# Antibody Fv mutants against SarZ

Target, the HTH-type transcriptional regulator SarZ: MKELLYLKDRQLKDLIEKLFISYRETFADSKKILDKYSIGLAHQKVIHLLSMYEGISISNLLKKLKVTKQSLNRVLKDLIKLDIIFFKKDDQDTRVKHIFLNEKGKKIFNEIFEKQKKRIYNALLDSSSDEVINFDKVLKKIING

Starting Fv, with heavy (HC) and light (LC) chains each numbered sequentially: VH: QVQLQESGPGLVKPSETLSLTCTVSGFSVDDDQWHWVRQAPGKGLEWLGVINPFEDTYYNTPFTSRLTISVDTSKNQFSLKLSSVTAADTAVYYCARLFDNSFDHWGQGTLVTVSS VL: EIVLTQSPDFQSVTPKEKVTITCRASQSVSYFLHWYQQKPDQSPKLLIKHTSKLESGIPSRFSGSGSGTDFTLTINSLEAEDAATYYCQQSFHGPRTFGQGTKLEIK

Here is the predicted structure of the unmutated complex.
């Protein structure tokens, strides 16, 4: 059995550090935009997921975020107050509400994404096709663990 | 068809409470943001406040101590109460739905006169 | 609170002419500026949302433009039924505010 250098404890600790620094830097890029709209990181995560999953139900949004219902409801109240999202009842089960970004929400997402895009785009541009493909594969394995 | 209809007394005495109800058909009152807007005779439009799907209310600053907006989901209605009225509160009162950042549906309006 | 100042307050206009109404915001409202028409004894009616998006059922002679602090409603080839008061309204900042209105009358 061949020993792989990246499986040693020191290299695993280094990888874990890179993951949380990468997260910090990517989400720091949006700070000025968040301050402009008087929202925080939790709001940004919801806005991002609503952009990816238009009309997602509250229960499915909870599953993706893995936060308490109380915590999510606080964020949703803030987003409604700021006129960033709207709800629509499910056509067949009126107990289910679907969540959408309105035009303001879409604008905020686009501003945030254009900032985050610069960092990600530059890193991918400076990488080979194989590096990008393998990075995505490994990242999915870490996420699905 | 979406329809909003204001109802309530057209005459209110000074210092009393103005009370109006908006009946909604075609939408569920607990899905959207519901607003009250008024217009004094010969004047422009003045935003009063909102009730949202969480039943949170937000009021325009001059009205924070006098205004109450509430919802009755069983009747598909929302309501306005404005306490301690004066002649300055004489206006046409509209209920309206906010959707996608703008007021896309309005009631017909109801004139409320504050007079002794 | 964001103040919206419309110009003119009043205009007497001839049918078939082009009419321009302006709305200036005290702070940027990006493109979250909407226009309403109110005919005598009627409720307001949404004409244009988000600066330039014409609402369904509104005649194409109405158009909107601008961004930030300066916005314009244009009526190309005015018709008699366009005699009304026009309001701008911003939804970018709380509380939501309206302009003071522009009244158009037919000569």

All structures and binding effects here are computed rather than measured, and may be mistaken.

## The loops facing target Asp83, Phe86 and Glu103

The binder with HC D100R is predicted to be a far weaker hit than the starting baseline. In CDR-H3, Asp100 hydrogen-bonds to the backbone of target Glu103. The mutant has no reliable pose, so its contacts are unknown, but a long, positive arginine may be unable to replace that short hydrogen-bond acceptor.

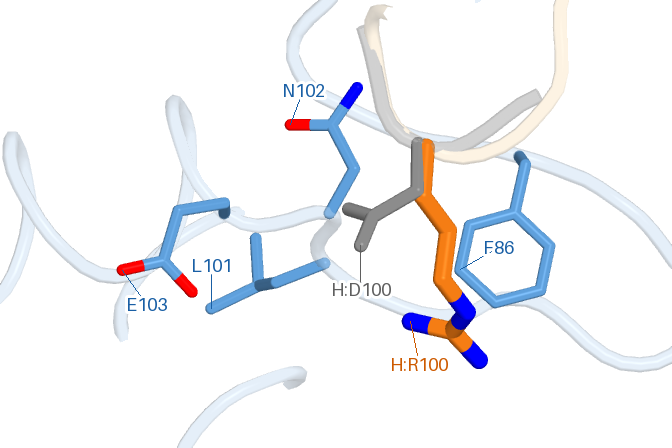
HC D100R overlaid on the baseline pose, with the old side chain gray, the new one orange, and target Phe86, Leu101, Asn102 and Glu103 blue. Each close-up shows one of several predicted models, with close polar atoms joined by dashes; the text goes by what most predictions agree on, which may be fewer bonds.

LC R96Y is a large predicted improvement and becomes the baseline. In CDR-L3, Arg96 forms a salt bridge with target Asp83, whereas tyrosine both hydrogen-bonds to it and rests against it. HC Gln33 and Pro53 also gain contact with target Ile80, and HC Asn101 with target Lys104, suggesting that the swap lets neighbouring loops settle closer.

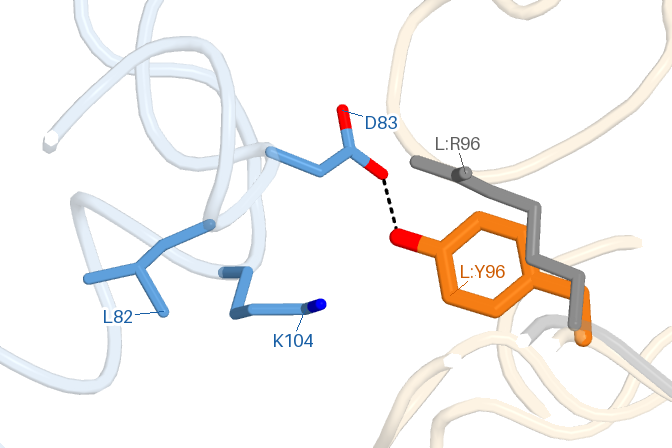
LC R96Y beside target Leu82, Asp83 and Lys104.

Adding HC D56V + HC N101G is expected to make binding much weaker, and neither swap is kept. In CDR-H2, Val56 packs against target Lys77, which Asp56 only grazes. In CDR-H3, Asn101 hydrogen-bonds to the target's Asp83 side chain and its Asp83 and Lys104 backbones; glycine offers only a backbone bond to Asp83. HC Gln33 loses target Ile80 and Asp83, while HC Asp100 approaches the like charge of target Glu103. The disrupted network is a plausible cause, though neither swap is tested alone.

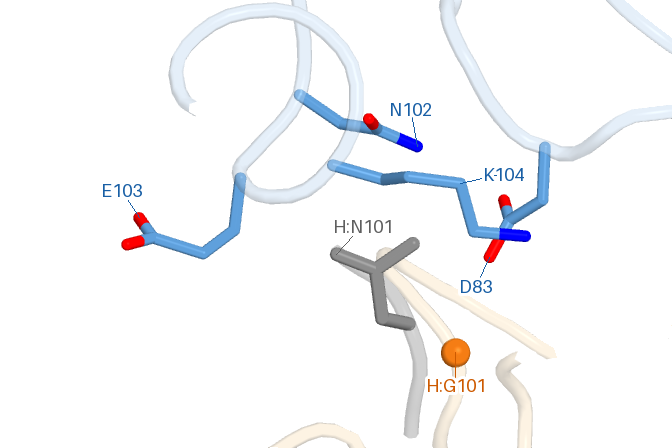
HC N101G beside target Asp83, Asn102, Glu103 and Lys104.

The LC F32Q mutant's engagement with the target is predicted to fade sharply, so Phe32 stays. This CDR-L1 ring lies against target Glu103, Lys104 and Lys107, and glutamine yields no dependable pose. Those charged residues have hydrocarbon stems, which probably suit a broad aromatic face better than a flexible amide.

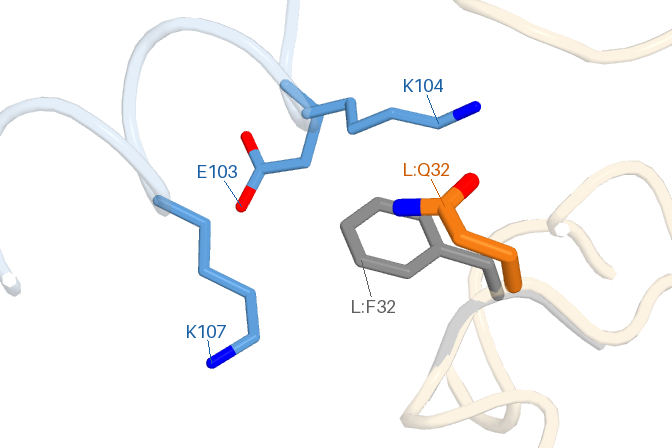
LC F32Q overlaid on the baseline pose, with target Glu103, Lys104 and Lys107.

Owing to HC F99E, the modelled complex weakens greatly, and the baseline stands. Phe99 in CDR-H3 packs against target Phe86, while the mutant cannot be placed with confidence. Glutamate presumably gives up the aromatic contact and puts a charge beside a nonpolar ring.

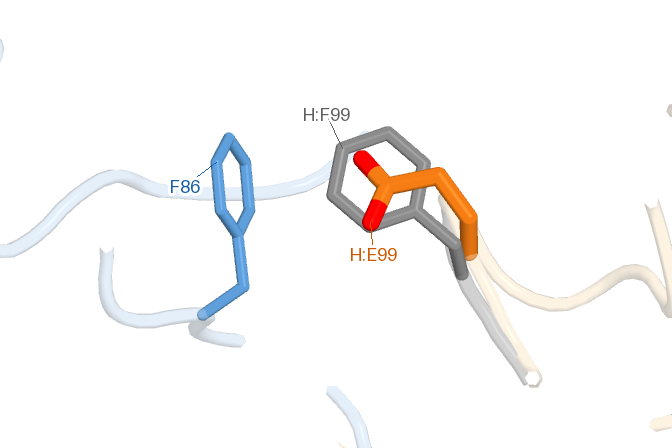
HC F99E overlaid on the baseline pose, with target Phe86.

## Around target Ile80 and the interface edges

The binder with HC N52V is a weaker predicted hit than the baseline and is set aside. Both residues at this CDR-H2 position touch target Ile80. With valine, however, HC Gln33 loses that isoleucine, HC Asn101 stops packing against target Lys104, and LC Tyr96 loses its hydrogen bond to target Asp83. The branched side chain may nudge its neighbours out of place.

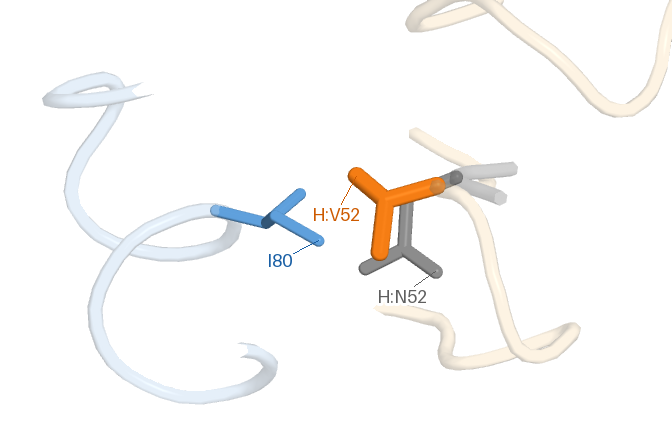
HC N52V beside target Ile80.

LC F92E is a computed improvement on the baseline and is carried forward. This CDR-L3 position gives up its packing against target Tyr37 but still hydrogen-bonds through its backbone to target Lys104. No new contact explains the gain, although a negative charge may suit the nearby target lysines.

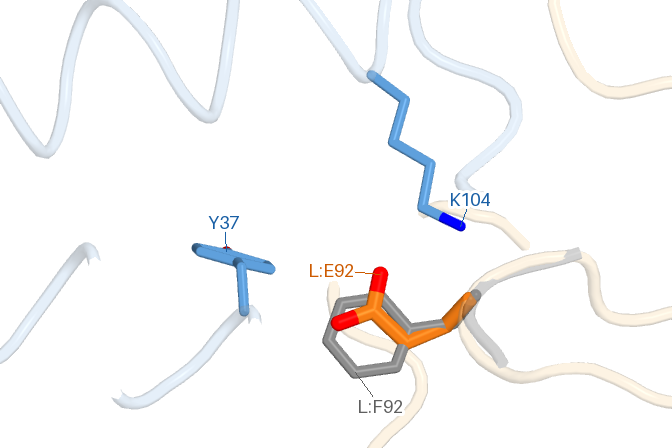
LC F92E with target Tyr37 and Lys104.

Adding HC Q33V is expected to weaken binding, so Gln33 remains. In CDR-H1, glutamine touches target Ile80 and hydrogen-bonds to target Asp83. Valine preserves the packing but has no polar group for that bond, which probably accounts for the loss.

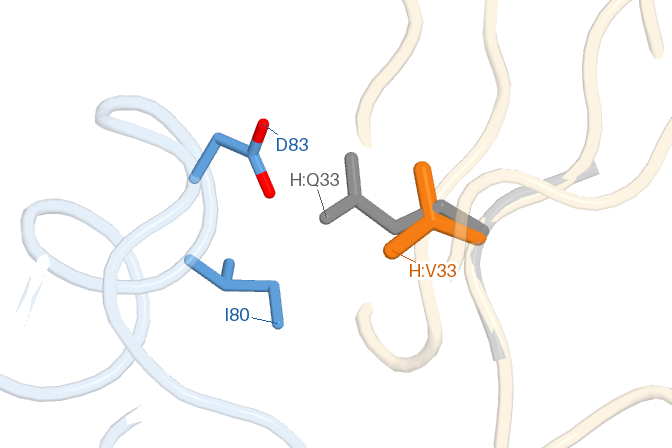
HC Q33V beside target Ile80 and Asp83.

The HC V29I mutant's predicted engagement remains about steady, and the baseline keeps Val29. Neither side chain at this CDR-H1 position makes lasting contact with the target, so the extra carbon seems to matter little.

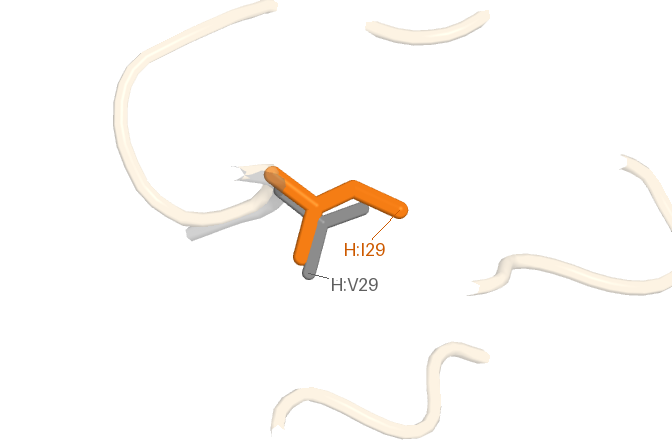
HC V29I, with no target residue near enough to draw.

## The target's Asn102 to Lys104 stretch

Owing to HC D100Q, the modelled complex weakens, and Asp100 is retained. Glutamine preserves the CDR-H3 hydrogen bond to the target Glu103 backbone and adds packing against target Asn102, so the contacts alone do not explain the drop. Taken with the arginine mutant, it suggests a preference for a short, negative side chain.

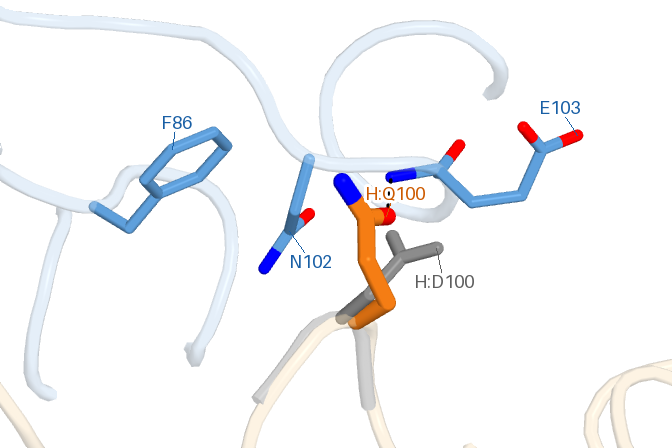
HC D100Q with target Phe86, Asn102 and Glu103.

The binder with LC H50Y is a much weaker predicted hit, leaving the baseline unchanged. Both rings at this CDR-L2 position rest against target Glu103, and tyrosine adds a hydrogen bond to the target Lys104 backbone. HC Asn101 loses its own bond to that backbone while gaining one to target Asp83, and LC Tyr96 stops packing against that aspartate. The larger ring may displace a better-placed partner.

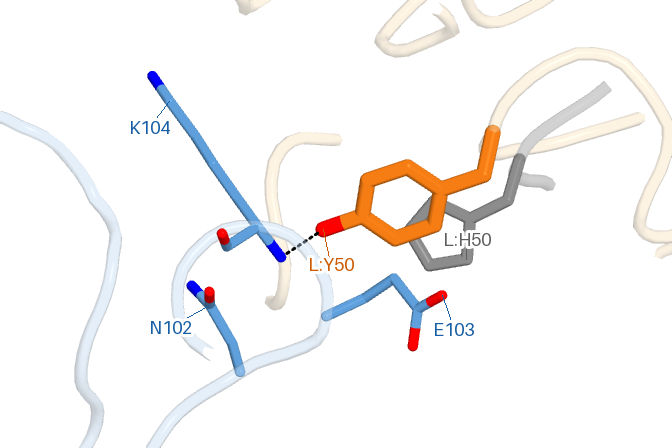
LC H50Y beside target Asn102, Glu103 and Lys104.

## The target's strands and the adjoining helix and loop

HC D31L + LC G94L is a predicted improvement, and both swaps join the baseline. In CDR-H1, Asp31 touches target Lys89, hydrogen-bonds to its backbone and forms a salt bridge with target Lys97. Leucine instead packs against target Lys88, Lys89 and Lys97, plausibly along their hydrocarbon stems. In CDR-L3, Leu94 just brushes target Lys81, where glycine has no stable contact.

The gain comes even though HC Asp30 loses its backbone bond to target Lys97 and LC Tyr96 loses contact with target Asp83. Neither swap is isolated, so the credit belongs to the pair.

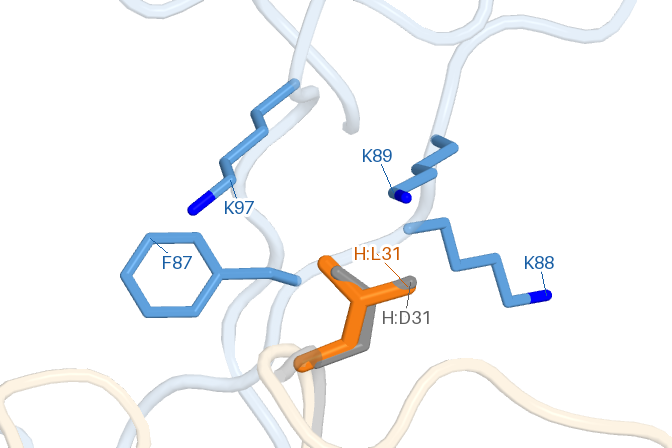
HC D31L with target Phe87, Lys88, Lys89 and Lys97.

Adding HC N52L + HC N101D is expected to make binding far weaker, and both asparagines stay. HC Asn52 touches target Ile80, and HC Asn101 hydrogen-bonds to target Asp83 and Lys104; the mutant gives no trustworthy pose for comparison. Aspartate would replace a donor with a like charge beside target Asp83, and leucine may crowd CDR-H2, but their effects cannot be separated.

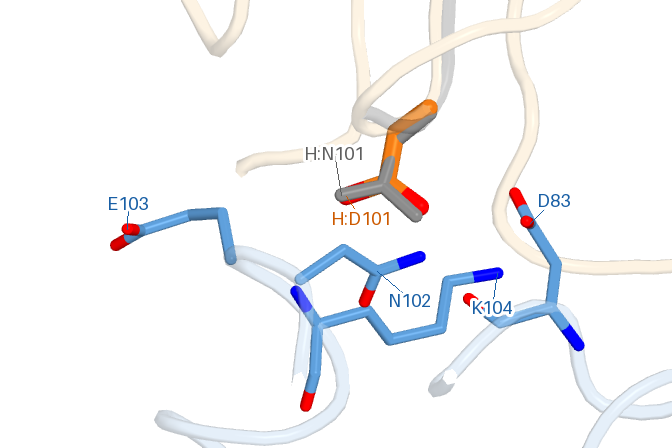
HC N101D overlaid on the baseline pose, with target Asp83, Asn102, Glu103 and Lys104.

The HC Q33N mutant's engagement is predicted to fade, so the swap is dropped. Asparagine keeps the amide but is a carbon shorter, and only skims target Ile80 and Asp83, where glutamine packs and hydrogen-bonds. Together with the valine mutant, this suggests that the CDR-H1 position needs both reach and a polar tip.

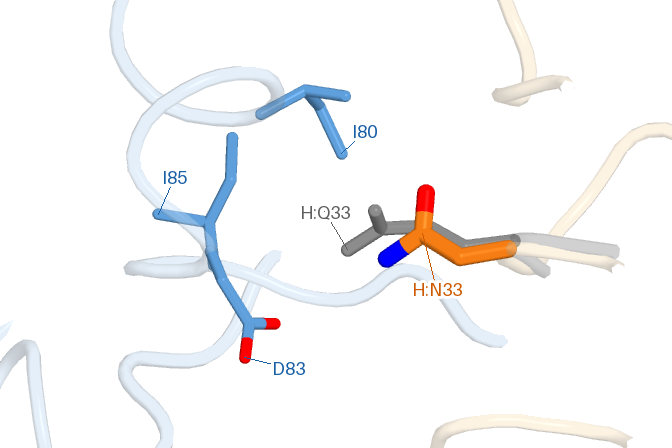
HC Q33N beside target Ile80, Asp83 and Ile85.

Owing to HC F54Y, the computed complex weakens greatly, and Phe54 is kept. This CDR-H2 ring nestles among target Asn73, Leu76, Lys77, Ile80 and Phe87. Tyrosine holds all of these except Asn73, and HC Tyr58 loses target Lys81. The added hydroxyl probably fits poorly in this largely nonpolar pocket and shifts the loop.

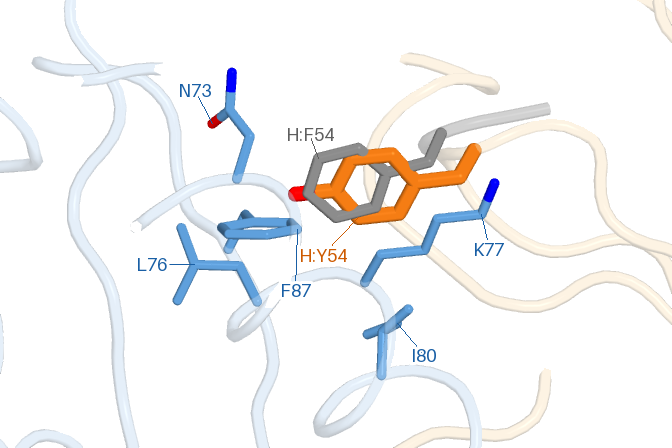
HC F54Y among target Asn73, Leu76, Lys77, Ile80 and Phe87.

## The whole interface

The best design of the series carries HC D31L + LC F92E + LC G94L + LC R96Y. It is predicted to bind far better than the start, with a confidently modelled interface.

Final Fv: VH: QVQLQESGPGLVKPSETLSLTCTVSGFSVDLDQWHWVRQAPGKGLEWLGVINPFEDTYYNTPFTSRLTISVDTSKNQFSLKLSSVTAADTAVYYCARLFDNSFDHWGQGTLVTVSS VL: EIVLTQSPDFQSVTPKEKVTITCRASQSVSYFLHWYQQKPDQSPKLLIKHTSKLESGIPSRFSGSGSGTDFTLTINSLEAEDAATYYCQQSEHLPYTFGQGTKLEIK

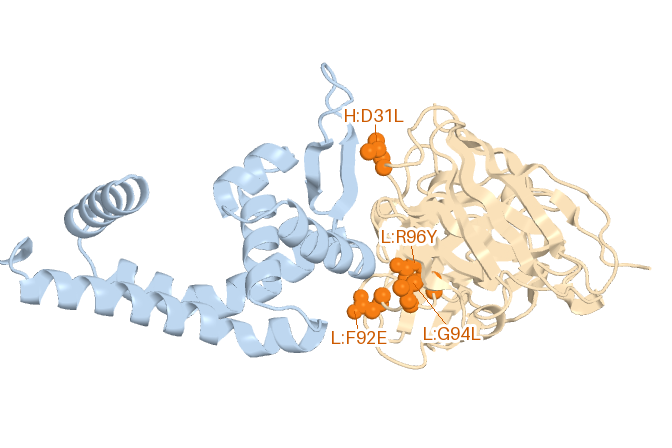
The final complex, with the target pale blue, the binder pale orange and side chains that differ from the start as orange spheres.

The predictions favor phenylalanine at three packing sites: HC 54 in the pocket between the target's helix and strand, HC 99 against target Phe86, and LC 32 across target Glu103, Lys104 and Lys107. They also favor a closely fitted polar centre, with HC Gln33 and Asn101 bonding to target Asp83 and HC Asp100 to the target Glu103 backbone. HC Asn52 and LC His50 fare better than the replacements tried.

Tyrosine is preferred to arginine at LC 96, although its contact with target Asp83 does not persist in the final model. Glutamate is favored at LC 92, as are leucines at HC 31 and LC 94 taken together.

The predictions argue against adding polarity at the three phenylalanine sites, shortening HC Gln33 or removing the charge of HC Asp100. Replacing HC Asn101 also looks risky, though it is only changed alongside other swaps.